Substitutions in an antibody Fv against aspartate 1-decarboxylase

The target is aspartate 1-decarboxylase: MNISLLRTKIHRATVTGADLNYEGSVSICPDLIKASGLLMNERVDIYNCNNGARFSTYVIKGKKGEICLNGAAARHVQKGDLVIICSYCGLSMDEAKKHEPTVVFVNAKNKVTEKRKEDRKNNK

The starting Fv, with heavy (H:) and light (L:) chains each numbered sequentially: VH: EVQLVESGGALVQPGRSLRLSCAASGFTLSKYFMHWVRQAPGKGLEWVSGIRANTNLTGYADSVKGRFTISRDNAKNSLYLQVNSLRAEDTALYYCVKEDPYYDRELFDTLTFEYWGQGTLVTVSS VL: DIVMTQFPLSLPVTPGEPASISCRSSQSLNPFNSDADLDWYLQKPGQSPQLLIYLASNRASGVPDRFSGSGSGTDFTLKISRVEAEDVGVYYCMQALKGYTFGQGTRLEIK

A model of the two together, with the target as the first chain:
């Protein structure tokens, strides 16, 4: 039996652009891809802290500092909005007991300020 | 052309309050990260407060937290700093600052404190 | 909070000579990122500060090539290969990784 757990999260990143004319995706700064462990074309769920929108899309490599929502996803954001970008994984119950999701914190420039492993058993 | 014009600085006694204003022109203020940076006479620069684009999320230096409030008025395209419970160490020239994308050959590279006003002087003296 | 320390605080220089200003942070400015979030500003007498160097080593538009920045982690340097009279002023480093913190400033003067 597999359950879905948070794999990685980029917390409160700043949207730098929205482009209706492209295929649906999110363009993500390379440093954020590296810190989060997100893969190209990985499905992510995005939560807009400003307007409450929730939607899914795929990761593509963006430019330095970039968080750009492309295609239909662009309708859910505007430049300057705060978003949470989450990826989930399917794990067996045994794997889930040992799992620690990665959480990436950023400043207003989408620079990584802190990276944590979250321990569900000890997380306060 | 981007312009930032500060006003509201005055000579006041300790414990009093002022409202500093920054009138912006040449851009829509709410679309950019805006800041107040101060400089005591003969001293260095100190970041005081900032407000994010498109939100009311704000930040403050520890030295002013709880006493100062940053805000903006989108209709007037203006940034404000309410400075309460003023102390002698708050004496400074207060700059309004626009944090701007910096581009290298049309590629986004970072955000910097690109545009500064001329400052408004606050003097706290008994 | 990240503390920024500059040295020297005062730097008298003969025109045509090189100058070097150091800036040290209490924490790494690029522990997780490819670029260090360290900028340099010059405040000329009677003026507002102006950007010289961003991300430790990149010259801002219009800045002469006699200015160069280097460093990563916690140690950063601004160099002027040949000081000119118009270079007089106070130089500030600023970290922008966690909040915004300026160094104390380095006053460059012609002696």
């Amino acid at each position: 039996m597999n359950i879905s757990l948070l794999r990685t999260k980029i917390h409160r990143a700043t949207v730098t652009g929205a482009d209706l004319n492209y295929e649906g995706s999110v363009s993500i700064c390379p440093d954020l891809i590296k810190a989060s462990g997100l893969l190209m074309n990985e499905r992510v769920d995005i939560y807009n802290c400003n307007n409450g929108a929730r939607f899914s899309t795929y990761v593509i490599k963006g430019k330095k500092g970039e968080i750009c929502l492309n295609g239909a996803a662009a309708r859910h954001v505007q430049k300057g909005d705060l978003v949470i970008i989450c990826s989930y994984c399917g794990l067996s119950m045994d794997e889930a007991k040992k799992h620690e999701p990665t959480v990436v914190f950023v400043n207003a420039k989408n620079k990584v300020t802190e990276k944590r492993k979250e321990d569900r058993k000890n997380n306060k | 052309e981007v312009q930032l014009v500060e006003s509201g600085g005055a000579l006041v006694q300790p414990g009093r309050s002022l409202r500093l204003s920054c009138a912006a022109s040449g851009f829509t203020l709410s679309k950019y990260f805006m800041h107040w940076v101060r400089q005591a006479p003969g001293k260095g620069l100190e970041w005081v407060s900032g407000i994010r684009a498109n939100t009311n999320l704000t930040g403050y230096a520890d030295s002013v937290k709880g006493r100062f409030t940053i805000s903006r008025d989108n209709a007037k395209n203006s940034l404000y700093l309410q400075v309460n419970s003023l102390r002698a160490e708050d004496t400074a020239l207060y700059y309004c600052v626009k944090e701007d994308p910096y581009y290298d050959r049309e590629l986004f590279d970072t955000l910097t404190f690109e545009y500064w006003g001329q400052g408004t002087l606050v003097t706290v003296s008994s | 909070d990240i503390v920024m320390t500059q040295f020297p605080l005062s730097l008298p220089v003969t025109p045509g000579e090189p100058a070097s200003i150091s800036c040290r942070s209490s924490q790494s400015l690029n522990p997780f990122n490819s670029d260090a979030d360290l900028d340099w500003y010059l405040q000329k007498p009677g003026q507002s500060p102006q950007l010289l160097i961003y991300l430790a080593s990149n010259r801002a538009s219009g800045v002469p090539d006699r200015f160069s920045g280097s460093g990563s982690g916690t140690d950063f340097t601004l160099k002027i290969s040949r000081v000119e009279a118009e270079d007089v002023g106070v130089y500030y480093c600023m970290q922008a990784l966690k909040g915004y913190t300026f160094g104390q400033g380095t006053r460059l003067e012609i002696k």

All structures and binding effects here are model predictions, and experiments might show otherwise.

With F to L at position L:32, the binder is predicted to grip the target worse. In the template, here the starting Fv, this CDR-L1 ring lies against the target's V112, T113, E114 and K115. The mutant cannot be placed reliably, so its contacts are unknown. Leucine is also hydrophobic, but probably covers this stretch less well than a broad, flat ring.

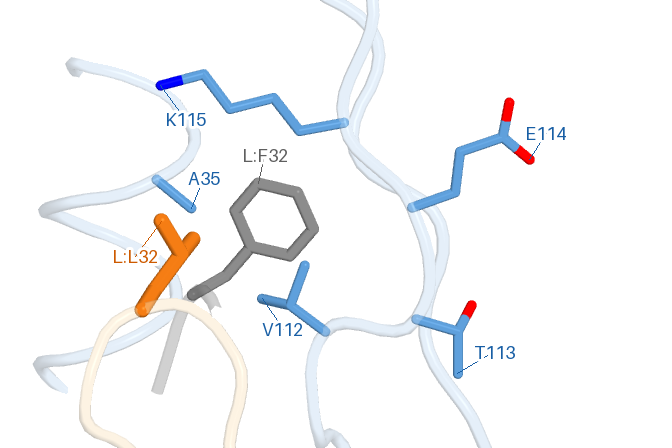
F to L at L:32 beside target V112 to K115, with the old side chain gray, the new one orange and target residues blue, as in all close-ups. Each close-up shows one of several predicted models, with close polar atoms joined by dashes; the text goes by what most predictions agree on, which may be fewer bonds.

Per the model, binding moves downward after D to Q at position L:37. The aspartate, in CDR-L1, rests against the target's K109 and forms a salt bridge with it. Glutamine is longer and neutral, and the mutant has no dependable pose. The lost charge is a likely cause.

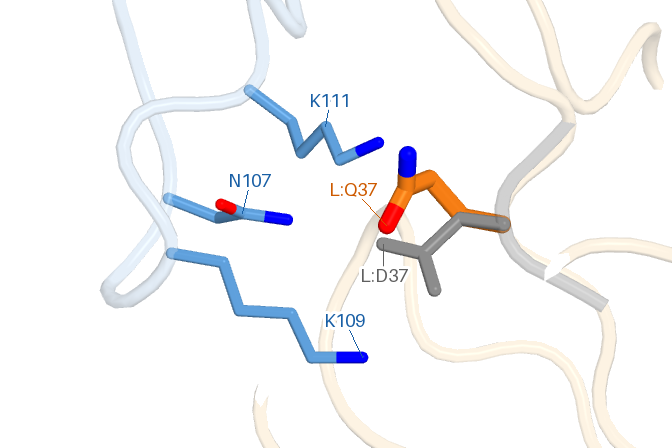
D to Q at L:37, overlaid on the template pose, with target N107, K109 and K111.

L to A at position L:97 is a probable impairment in the model. This CDR-L3 leucine hydrogen-bonds through its backbone to the target's N107 and sets its side chain against T113. The mutant's placement is uncertain. Alanine could make the same backbone bond, which points to the lost side-chain packing.

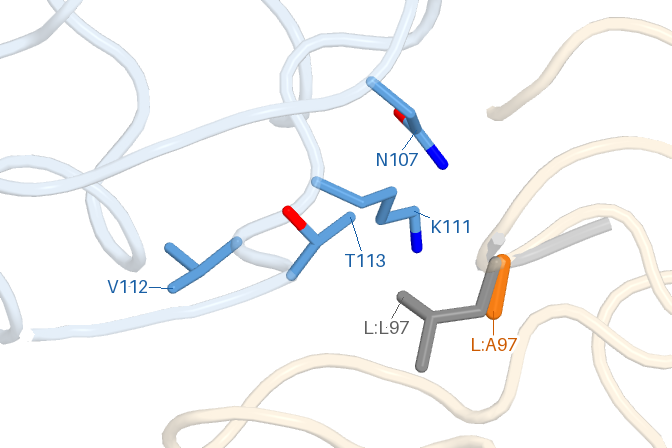
L to A at L:97, overlaid on the template pose, with target N107 and T113.

Following A to L at position L:96 and L to R at position L:97, the binder is expected to bind more weakly. Both template residues make backbone hydrogen bonds to the target's N107. Added bulk and charge may disturb this part of CDR-L3, but no trustworthy pose emerges and the two effects cannot be separated.

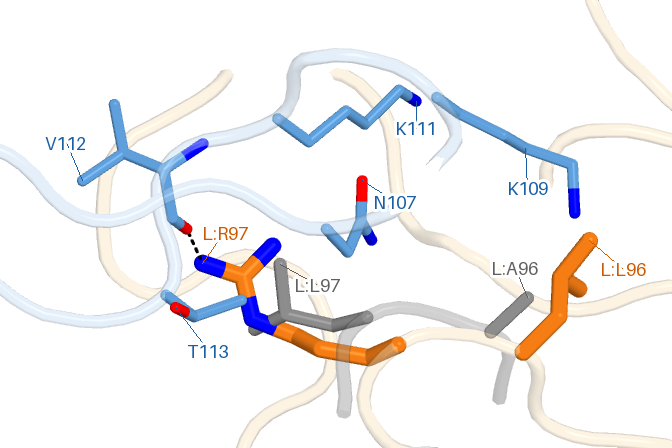
A to L at L:96 and L to R at L:97, near target N107, K109 and T113.

In the presence of L to I at position L:97, predicted binding appears diminished, and the pose is again unresolved. Isoleucine matches leucine in size and hydrophobicity but branches closer to the backbone. The fit against the target's T113 and N107 therefore seems to depend on shape.

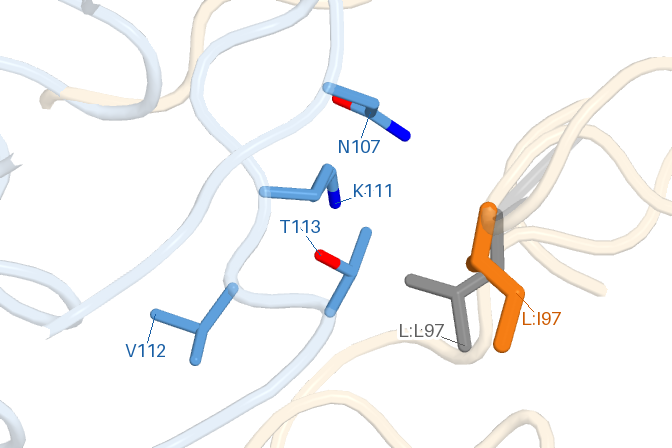
L to I at L:97, overlaid on the template pose, with target N107 and T113.

With K to S at position L:98, the modelled grip is worse. The CDR-L3 lysine leans on the target's T113 and has no salt bridge to the target. The mutant does not dock convincingly, perhaps because serine is too short to supply that packing.

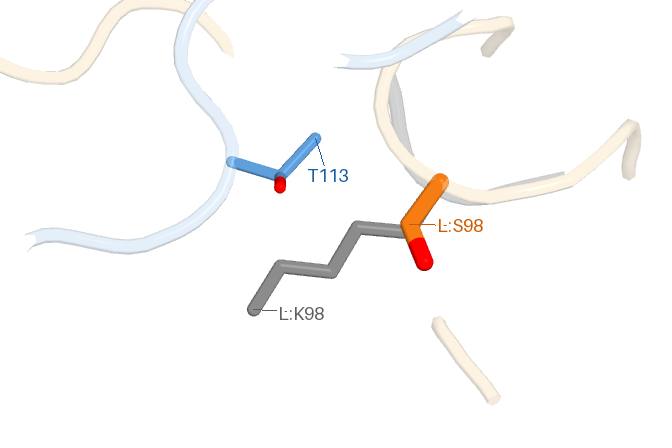
K to S at L:98, overlaid on the template pose, with target T113.

After S to H at position L:34, computed binding moves downward. This CDR-L1 serine hydrogen-bonds to the target's helical D31 through both its backbone and its hydroxyl. Histidine can also donate a hydrogen bond, but its ring may be too large for so close an approach. No reliable pose is available to check this.

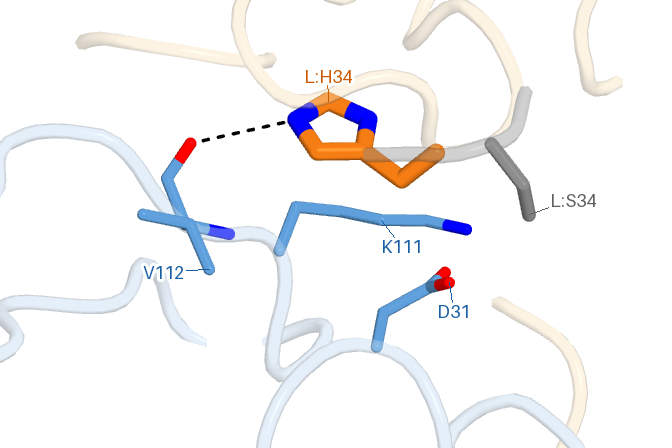
S to H at L:34, with target D31, K111 and V112.

L to R at position H:111, together with L to N at position L:97, is a predicted impairment. H:L111, in CDR-H3, lies against the target's K109 and makes a backbone hydrogen bond to it. Arginine would put like charges together, while asparagine removes the hydrophobic side chain beside T113. Either could account for the result, and the mutant's pose is undetermined. The template remains the starting Fv.

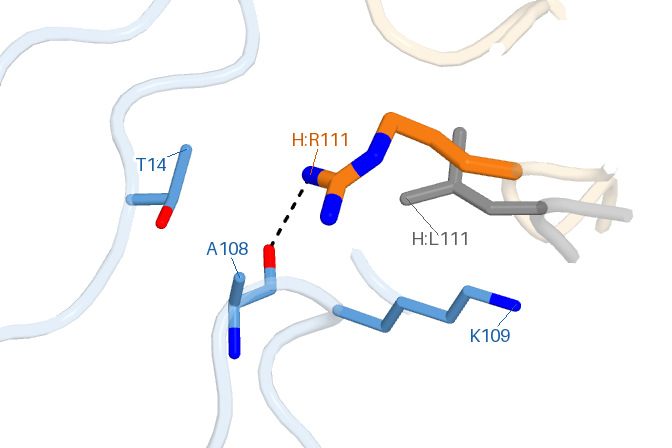
L to R at H:111, with target T14, A108 and K109.

Following K to E at position H:31, the binder is predicted to bind about as strongly as before. The CDR-H1 lysine only grazes the target's Q78, and the glutamate makes no lasting contact. A charge reversal seems to matter little at this edge. The substitution is not kept.

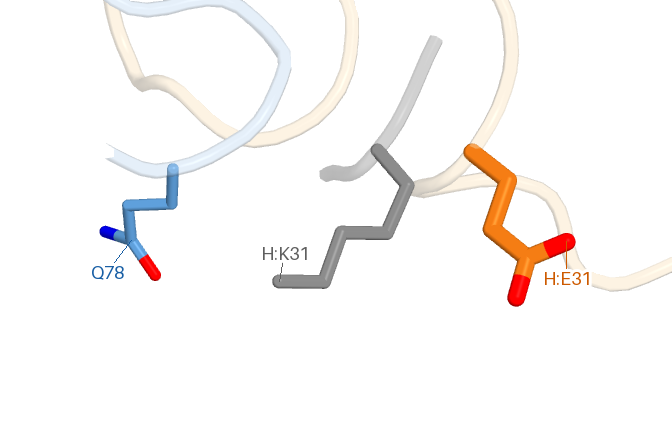
K to E at H:31, with target Q78.

In the presence of P to V at position H:101, modelled binding appears enhanced. Neither residue keeps steady contact with the target in this comparison, but L:D35 gains a salt bridge to the target's K111. Replacing proline frees the CDR-H3 backbone and may let the Fv settle differently, though the contacts do not establish this. The mutant becomes the template.

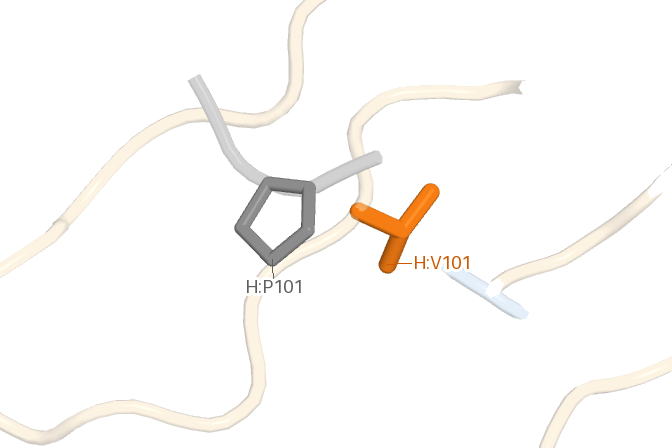
P to V at H:101, with no target residue close enough to draw.

With L to P at position H:111, the binder is predicted to grip the target far better. In the current template the leucine no longer touches the target consistently, and neither does the proline. The changes lie elsewhere. H:E99 gains a salt bridge to the target's K109, H:T55 meets G80, and H:R52 shifts its packing from L82 to A108. The hydrogen bond from H:N54 to the K79 backbone is lost, as is the recent bridge from L:D35 to K111. Proline restricts the backbone and plausibly holds CDR-H3 in a shape that suits the site. This mutant, which retains H:V101, is the new template.

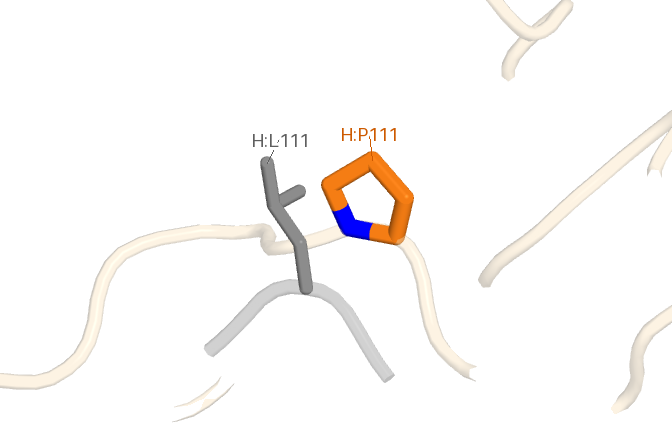
L to P at H:111, with no target residue close enough to draw.

Per the model, binding moves downward after A to L at position L:96, now made alone. Both residues only brush the target's N107 and K109, so the larger side chain adds no useful packing. Meanwhile L:S34 loses its backbone hydrogen bond to D31, suggesting that the bulk nudges neighbouring CDR-L1. The template keeps its alanine.

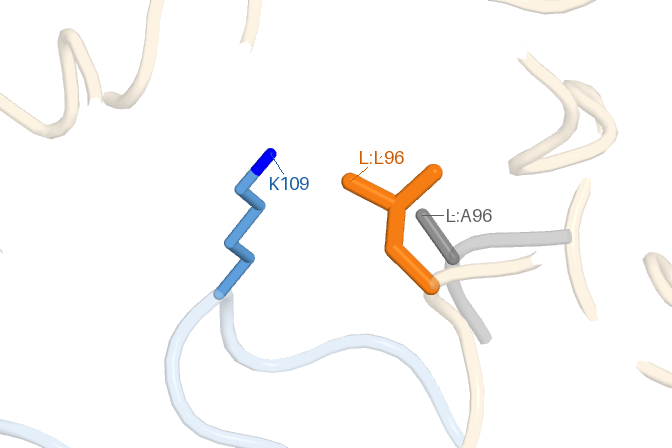
A to L at L:96, with target K109.

N to D at position H:54 is a probable wash in the model. This CDR-H2 position stays at the fringe of the target's K79, and the new negative charge forms no salt bridge with it. H:D104 loses its own bridge to K79 and H:R105 leaves C68, with little net effect. The substitution is not carried forward.

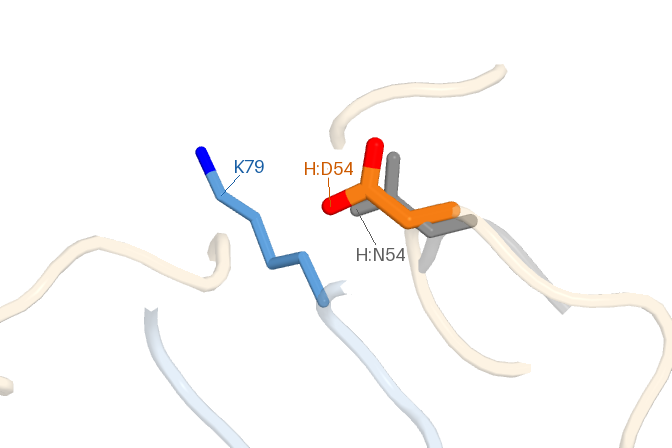
N to D at H:54, with target K79.

Following L to E at position H:107, the binder is expected to bind more weakly. The CDR-H3 leucine packs against the target's G65 and K109 and shares a backbone-to-backbone hydrogen bond with K64. Glutamate holds none of these contacts, despite the nearby lysines. H:V101 also leaves K109, and H:R105 loses its backbone bonds to T16. New packing by H:Y102 on K109 and by H:F108 on K64 and G65 apparently does not compensate. The spot seems to need a nonpolar side chain, and the template stands.

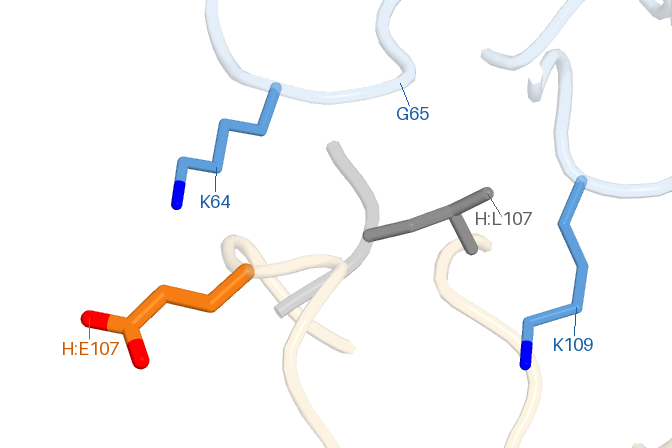
L to E at H:107, with target K64, G65 and K109.

In the presence of R to K at position H:52 and S to D at position L:34, predicted binding appears greatly diminished. H:R52, in CDR-H2, hydrogen-bonds to the target's T14 and rests on A108, and lysine keeps its charge without its reach or flat guanidinium group. At L:34, aspartate would face the like-charged D31 in place of a hydrogen-bonding hydroxyl. The mutant has no credible pose, and neither substitution can be blamed alone. Both are dropped.

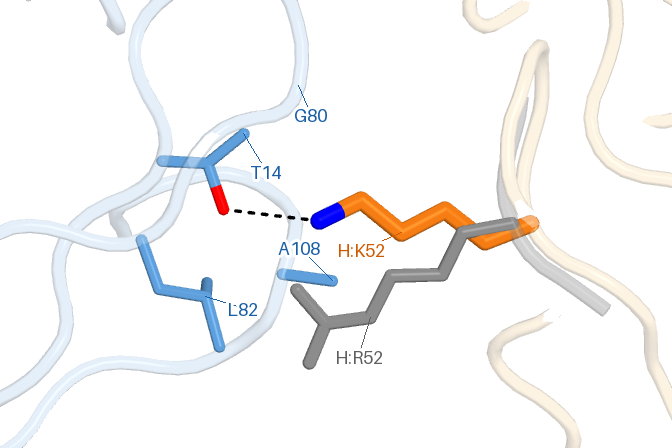
R to K at H:52, with target T14, G80, L82 and A108.

With L to I at position H:107 and T to G at position H:112, the modelled grip is better. Isoleucine keeps the leucine's contacts with the target's K64, G65 and K109 and adds packing on T16. H:T112 barely reaches K109, and glycine makes no persistent contact. Elsewhere H:D109 gains packing on K64, while H:D104 loses its bridge to K79. The branched side chain may fit more snugly and glycine may ease the loop's geometry, but their contributions are not separated. Both are kept.

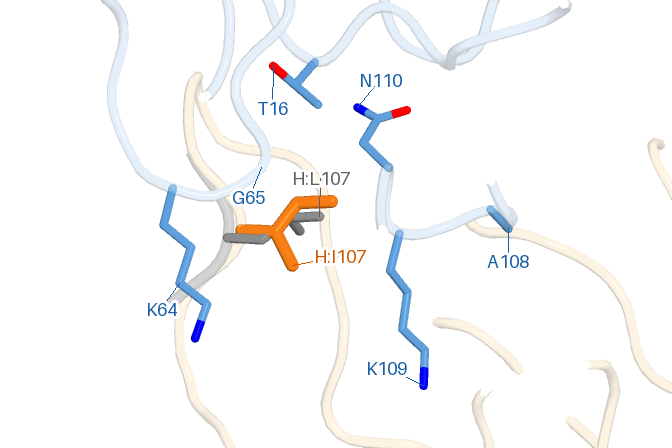
L to I at H:107, with target T16, K64, G65 and K109.

The best design overall carries H:V101, H:I107, H:P111 and H:G112, all in CDR-H3. It has a confidently modelled interface and is predicted to bind far better than the start: VH: EVQLVESGGALVQPGRSLRLSCAASGFTLSKYFMHWVRQAPGKGLEWVSGIRANTNLTGYADSVKGRFTISRDNAKNSLYLQVNSLRAEDTALYYCVKEDVYYDREIFDTPGFEYWGQGTLVTVSS VL: DIVMTQFPLSLPVTPGEPASISCRSSQSLNPFNSDADLDWYLQKPGQSPQLLIYLASNRASGVPDRFSGSGSGTDFTLKISRVEAEDVGVYYCMQALKGYTFGQGTRLEIK

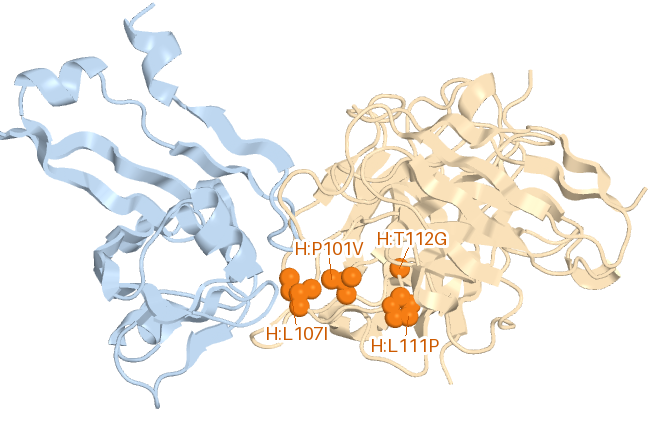
The final complex, with the target pale blue, the binder pale orange and the side chains that differ from the start as orange spheres.

For this target, the predictions favor keeping the light-chain contacts: an aromatic ring at L:32 against V112, E114 and K115, a small serine at L:34 beside D31, and leucine at L:97 and a long side chain at L:98 against T113. Acidic residues meet the target's lysines, with L:D35 and H:D109 at K64, H:E106 at K63, H:E99 at K109, and L:D37 now at K111. In the heavy chain, H:R52 bonds to T14, H:Y103 covers T14, T16, K79 and G80, and H:R105 pairs with D19 and E66, although most of these residues are never varied alone. H:107 suits a branched hydrophobic residue between T16, G65 and K109. Valine at H:101, which ends up against K109, and proline at H:111 are favored, probably for the shape they give the loop.

The predictions argue against bulk at L:96 or L:34, a neutral amide at L:37, even a conservative swap at L:32 or L:97, and glutamate at H:107. Adding acid at the peripheral H:31 or H:54 brings no predicted gain.